Designing a minibinder against Ech hydrogenase subunit D

The target is Ech hydrogenase subunit D from Sporobacter termitidis: MQTETVETGGLYARVAVLASWGYRLVQISCTKTDSGMELTYSFEKDYEILHLRTYWTEDGTIPSIQALYWCAFIYENEIAELFGVTVADMAVDFKGQLYKTARPSPFGAGITIQEA

The starting binder has 84 residues: MRILTLGFRVENGILRRTVRDDDGEEVELVSPSPDLEMYLTDDDGNILPDDADPDDPNVYVSARVRQDGRVYRRRFRLPSFFIR

The site combines the target's helical residues W70, F73, I74, Y75, E78 and L82 with loop residues from A91 to K100. The binder lays mostly hydrophobic strand residues against this surface, while its R17 forms a salt bridge with target E78 and its V30 backbone hydrogen-bonds to that of target K100. Every structure and change in binding here is computed, and none is measured. Each mutant carries several swaps in the binder and is compared with the reference, the best design so far, initially the starting one.

1. Would S31L, L36F and V71I be a step backward for this binder? Prediction: yes, binding worsens. In the reference, binder S31 hydrogen-bonds to the backbone of target L98, binder L36 rests on target F73 and F94, and position 71 has no steady contact. Leucine cannot make that side-chain bond, and phenylalanine may crowd the two rings. The mutant has no reliable placement, so these explanations are inferences.

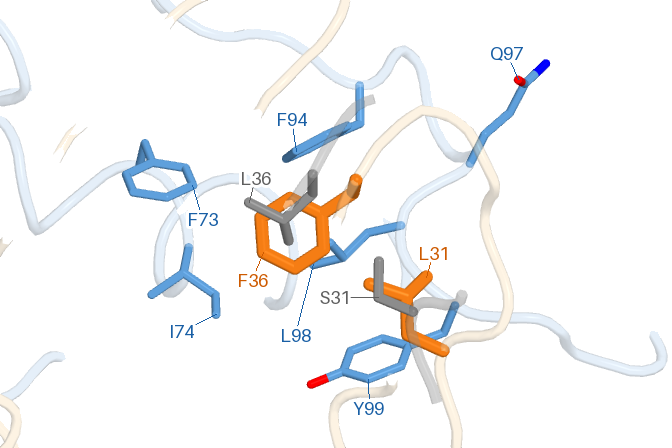
Binder swaps L36F and S31L with target F73, F94 and L98; in close-ups, old side chains are gray, new ones orange and target residues blue. Dashes in these pictures mark polar contacts in a single prediction; the description keeps to bonds found in a majority of the models.

2. Would F8N with D35G make the binder worse or better? Prediction: worse. Binder F8 lies against target I74, whereas binder D35 only grazes target F94. Asparagine offers isoleucine little nonpolar surface, and glycine may loosen the loop. Either could matter, and the model cannot place the mutant with confidence.

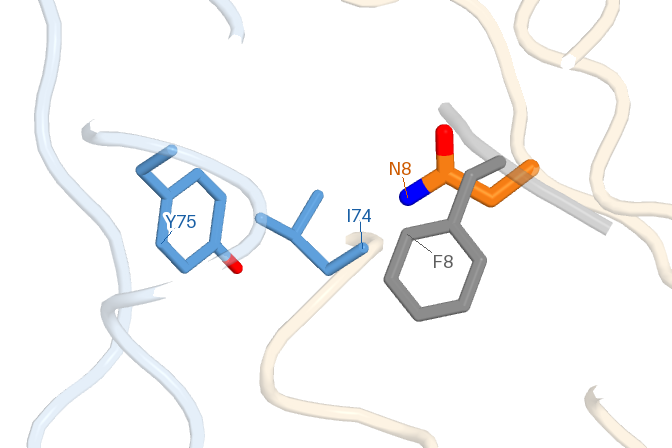
Binder swap F8N with target I74 and Y75.

3. Do you expect F8L and F76Q to push affinity up or down? Prediction: down. Two binder rings go at once: F8 from target I74, and F76 from target W70 and C71. Leucine stays hydrophobic but is smaller, and glutamine is polar. Thinner coverage of the helical surface is a plausible cause, although the new contacts are unknown.

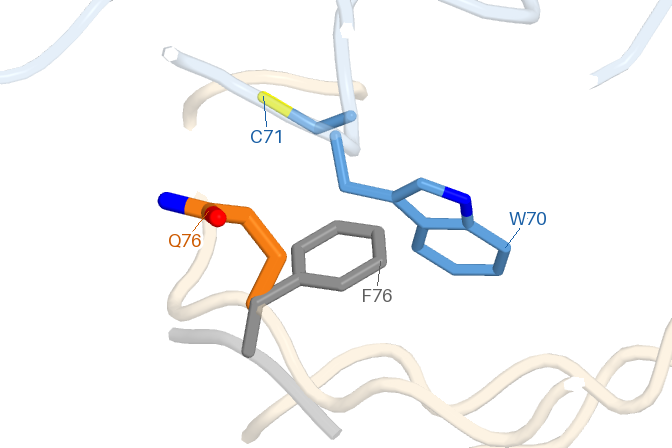
Binder swap F76Q with target W70 and C71.

4. Are A63K, R74N and L78F a step backward? Prediction: yes, binding weakens. Binder A63 and R74 both lean on target W70, while binder L78 just brushes target R24. Lysine puts length and charge where a methyl group sat, and asparagine lacks arginine's reach along a tryptophan ring. No dependable pose emerges to show which matters.

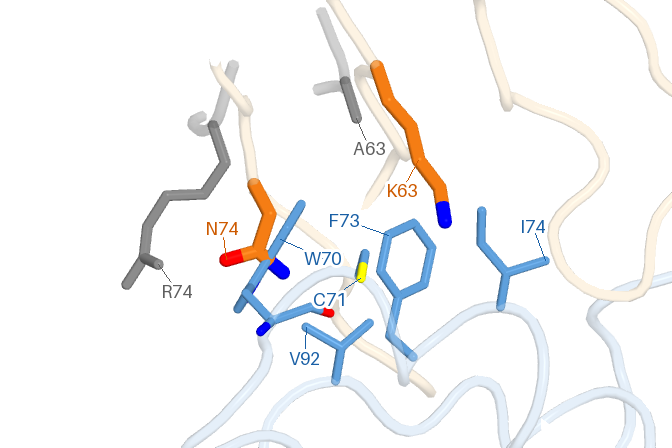
Binder swaps A63K and R74N, overlaid on the reference pose, with target W70, F73 and I74.

5. Suppose we try A63L and R74K: worse or better? Prediction: worse. These swaps are milder, since position 63 stays nonpolar and position 74 stays positive, yet the binding mode is again uncertain. Beside target W70, the binder may need alanine's small size, arginine's flat guanidinium group, or both.

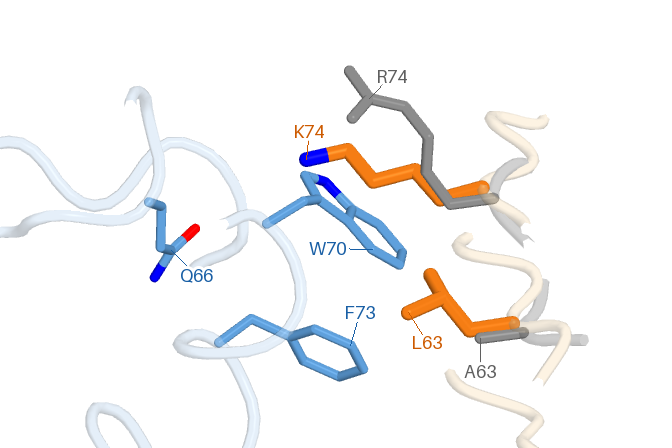
Binder swaps A63L and R74K, overlaid on the reference pose, with target Q66, W70 and F73.

6. What is your view on M1Q with Q67L: affinity up or down? Prediction: up. Binder Q67 touches target V92 and hydrogen-bonds to the backbone of target A91 and D93. Leucine gives up those bonds but nestles against both V92 and F94, suggesting that this spot rewards nonpolar contact. Binder residue 1 shifts from grazing target K32 to grazing G110 through T112, and binder S31 stops packing against target L98. Both swaps carry forward into the new reference.

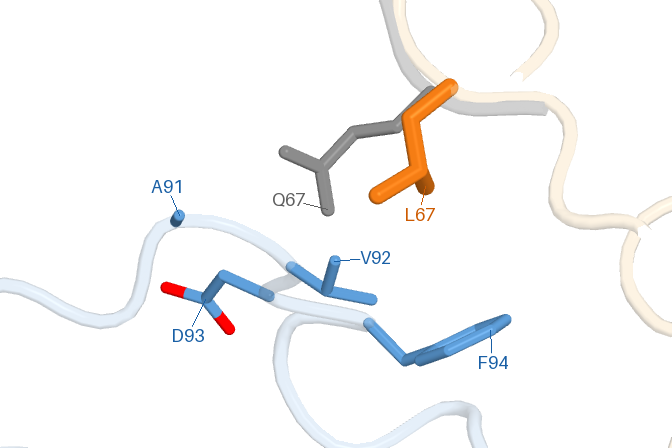
Binder swap Q67L with target A91, V92, D93 and F94.

7. Would Y72I and R74Y set the binder back? Prediction: yes, binding worsens. Binder Y72 and R74 both lie against target W70 in the reference. The mutant removes a ring at one position and installs one at the other, and it finds no convincing pose. Simply having an aromatic residue near this tryptophan appears not to be enough.

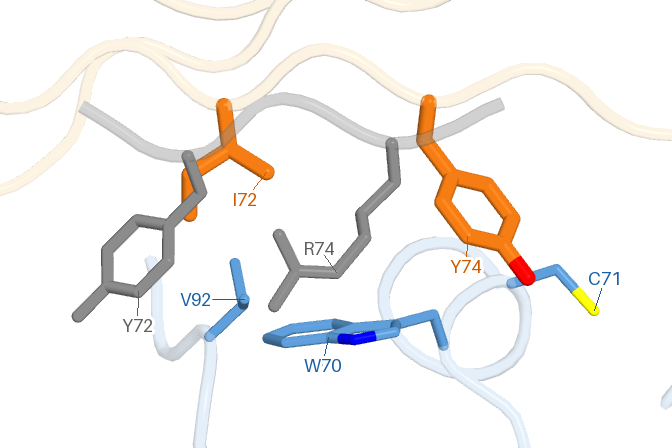
Binder swaps R74Y and Y72I with target W70, C71 and V92.

8. Hypothetically, would L6I and L67F leave us worse off or better? Prediction: much worse. Binder L6 has no steady target contact, while L67 sits against target V92 and F94. A rigid phenyl ring may be too bulky where leucine fits. With the complex poorly defined, though, an effect of isoleucine on the binder's first strand remains possible.

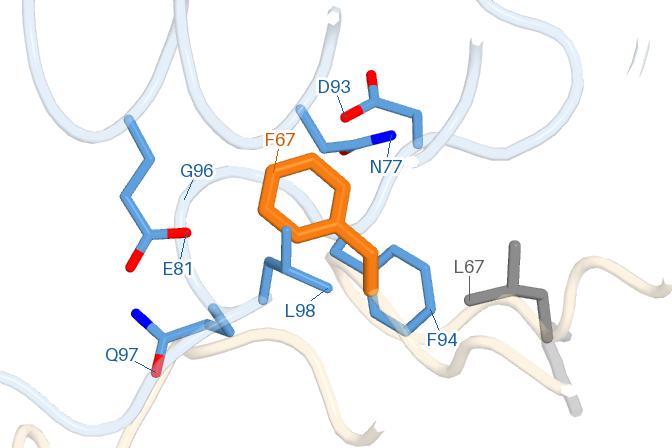
Binder swap L67F, overlaid on the reference pose, with target D93, F94 and L98.

9. Which way do F8Y, L36P and P79D move affinity? Prediction: sharply down. In the reference, binder F8 meets target I74 and Y75, L36 meets target F73 and F94, and P79 meets target V26. All three nonpolar contacts receive a different chemistry, and proline also removes a backbone hydrogen-bond donor from a strand. That makes L36P a natural suspect, but there is no trustworthy structure to check.

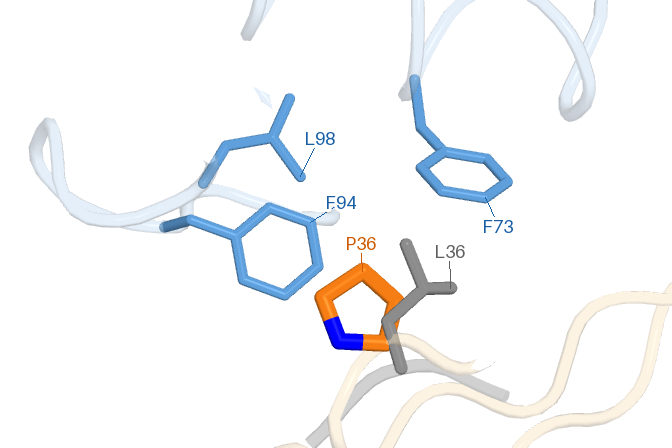
Binder swap L36P with target F73, F94 and L98.

10. Is F8Y with D22E a step backward? Prediction: yes, binding declines. Binder D22 has no consistent contact with the target and keeps its charge, so attention falls on position 8. Tyrosine's added hydroxyl may fit poorly beside target I74 and Y75. Still, the swap is not isolated and the pose is unresolved.

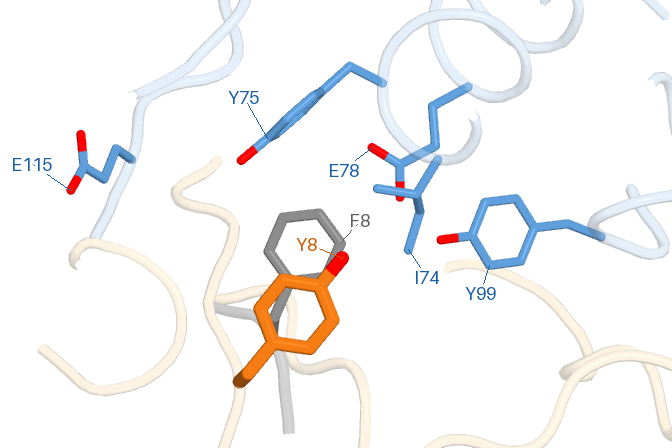
Binder swap F8Y with target I74, Y75 and E78.

11. Would Q1F, L4A and L15W make the binder worse or better? Prediction: far worse. All three binder positions touch only lightly in the reference: Q1 at target G110 through T112, L4 at target Q114, and L15 at target I74 and Y99. Such faint contacts do not explain so large a drop. The mutant cannot be placed reliably, and the size changes in two strands may disturb the binder's own packing.

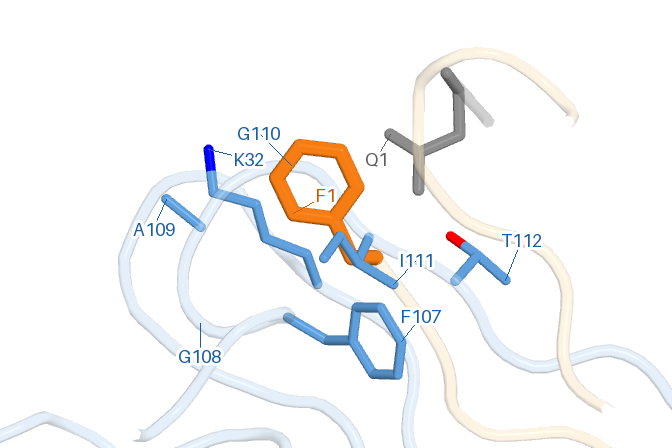
Binder swap Q1F, overlaid on the reference pose, with target G110, I111 and T112.

12. I'd welcome your opinion on L36V with Y72R: affinity up or down? Prediction: a long way down. Valine is shorter than binder L36 and may fall short of target F73 and F94. Arginine replaces the ring that binder Y72 sets against target W70 with a flexible, charged chain. Both aromatic patches could suffer, though the new arrangement is undetermined.

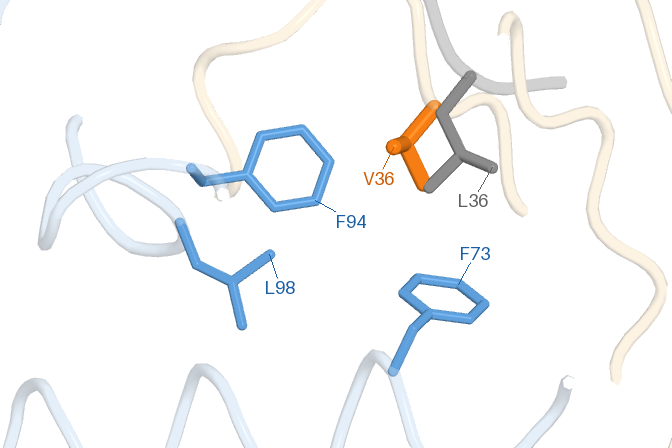
Binder swap L36V with target F73, F94 and L98.

13. Would F8H and S33Y be a step backward? Prediction: no, a step forward. Binder H8 keeps a ring against target Y75, lets go of I74, and adds a hydrogen bond to target E78. A compact ring with a donor nitrogen may suit this boundary between nonpolar and acidic surface better than asparagine, leucine or tyrosine. Binder Y33, like the serine, makes no steady contact, but binder L15 now settles on target Y99 and binder P32 on target F94. The credit belongs to the pair, and this mutant becomes the reference.

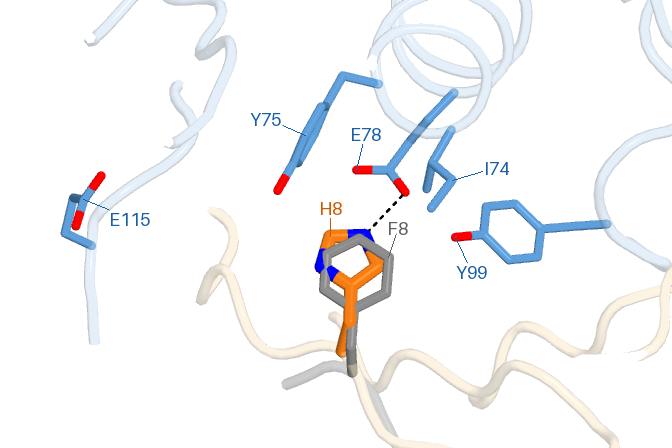
Binder swap F8H with target I74, Y75 and E78.

14. Suppose we make L6F and V19K: worse or better? Prediction: much worse. Binder L6 scarcely reaches target E115, but binder V19 rests on target F107. Lysine brings a charge to that nonpolar contact, while phenylalanine adds bulk to the first strand. Either might be why no credible pose appears.

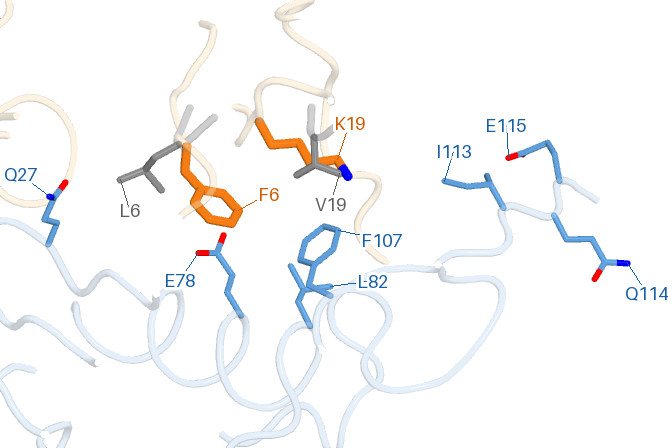
Binder swaps L6F and V19K with target F107, Q114 and E115.

15. Do R2Q, P79Y and F81M push affinity up or down? Prediction: neither direction, it seems. Binder Y79 keeps proline's contact with target V26 and adds R24, position 2 stays marginal, and position 81 stays unengaged. Elsewhere, binder F76 and L78 gain helical contacts, and binder R77 is no longer close to the like-charged target R24, but binder R17 loses its packing against target E78. These changes may offset one another, and the reference stays.

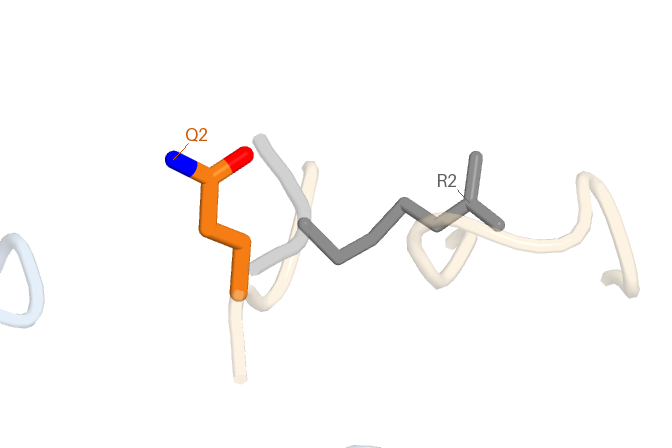
Binder swap R2Q, with the old binder overlaid on the new pose and no target residue close enough to draw.

16. Are V30T and F81L a step backward? Prediction: no, more like standing still. Binder T30 makes the same backbone hydrogen bond to target K100 as valine, which is reasonable for a similarly shaped side chain. Binder L81 merely skims target Y75. Binder L29 gains target F107 and binder R77 again escapes target R24, without clear benefit, so neither swap is kept.

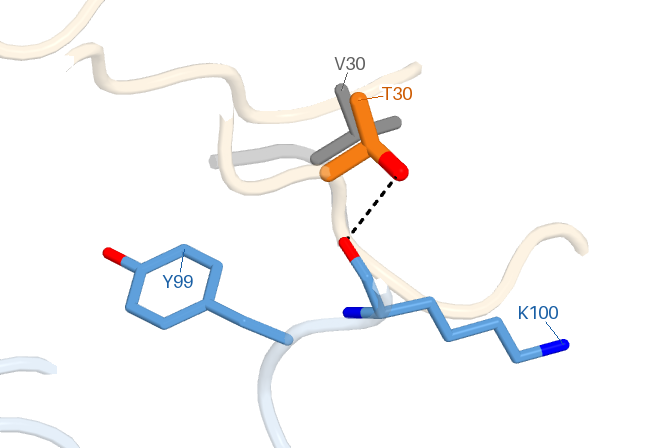
Binder swap V30T with target Y99 and K100.

17. Hypothetically, would L4R, L29F and A63E make binding worse or better? Prediction: far worse. In this reference, binder L4 lies against target F83 and I113 and pairs its backbone with target Q114. Binder L29 contacts target L82 and Y99, and binder A63 contacts target W70. The mutant puts charges at two nonpolar contacts and enlarges the third. Any of these could be costly, and its position on the target is unclear.

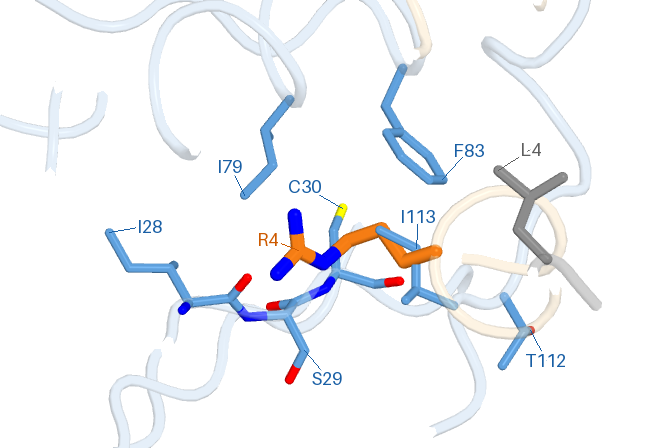
Binder swap L4R, overlaid on the reference pose, with target F83, T112 and I113.

18. Which way would you expect V19Y, P32D and F76Y to move affinity? Prediction: up, with a shift in pose. Binder Y19 extends valine's contact with target F107 to P106. Binder D32 trades proline's packing on target F94 and L98 for contact with K100 and a backbone hydrogen bond to L98; unlike proline, it has a backbone NH to offer. Binder Y76 leaves target W70, retains C71 and I74, and adds F73 and Y75.

Binder Y33 now reaches target F94 and Q97, and binder A63 reaches target I74. Meanwhile, binder H8 loses its bond to target E78 and binder L36 leaves target F73 and F94, so neither interaction seems indispensable. Broader ring contacts and the new backbone bond plausibly outweigh the losses. All three swaps enter the reference together.

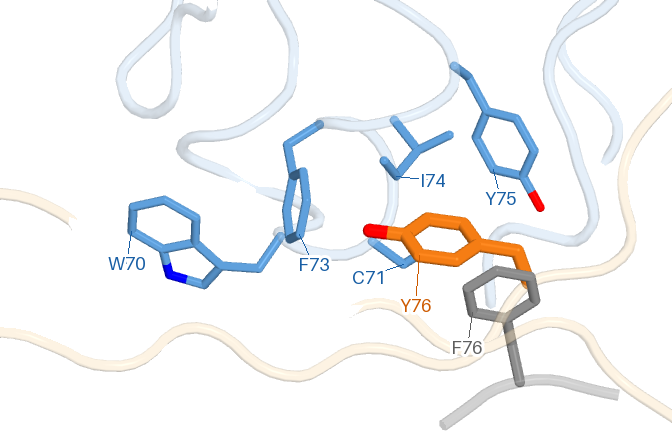
Binder swap F76Y, with the old binder overlaid on the new pose, beside target W70, C71, F73, I74 and Y75.

19. Would I47E and L67I be a step backward? Prediction: no, binding improves. Binder position 47 has no steady target contact before or after, and I67 touches target V92 just as leucine does, so the direct contacts do not explain the gain. Isoleucine's branching may suit the strand. The pose shifts again: binder L36 regains target F94, and binder R74 adds target V92. Against this, binder L4 leaves target F83 and F107, binder R17 packs less against target E78, and binder R77 approaches target R24. Both swaps are kept.

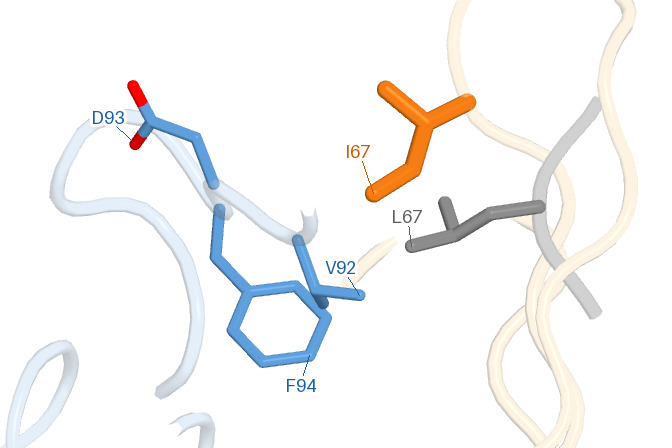
Binder swap L67I with target V92, D93 and F94.

That mutant is the best design overall, predicted to bind far better than the start, with a confidently modelled interface. It carries M1Q, F8H, V19Y, P32D, S33Y, I47E, Q67I and F76Y: QRILTLGHRVENGILRRTYRDDDGEEVELVSDYPDLEMYLTDDDGNELPDDADPDDPNVYVSARVRIDGRVYRRRYRLPSFFIR

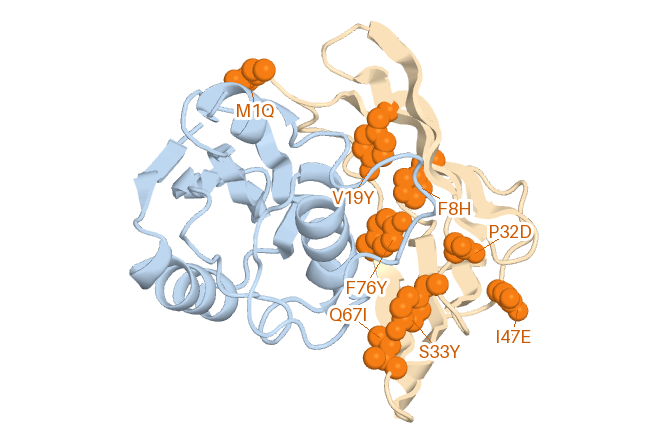
The final complex, with the target pale blue, the binder pale orange and side chains that differ from the start as orange spheres.

What does this target want from a binder? The predictions favor broad nonpolar coverage. On the helical surface, that means a ring at binder position 76 against target C71, F73 and I74, a small alanine at 63, and arginine at 74 against target W70, F73 and V92. The target's V92 and F94 patch takes medium aliphatic side chains at binder 36, 65 and 67, flanked by tyrosines at 33 and 72. Binder L15 and L29 cover target Y99, and binder Y19 covers target F107.

The favored polar anchors are binder R17's salt bridge to target E78 and the backbone bonds from binder 30 and 32 to target K100 and L98. Histidine is the best-faring replacement at binder 8, although its hydrogen bond does not persist.

The predictions argue against larger residues at binder 63, replacing R74, L36 or Y72, phenylalanine at 67, and charges at the nonpolar contacts of 4 and 19. Since every swap comes with others, these preferences are inferences from combinations, and whether any design really binds remains unknown.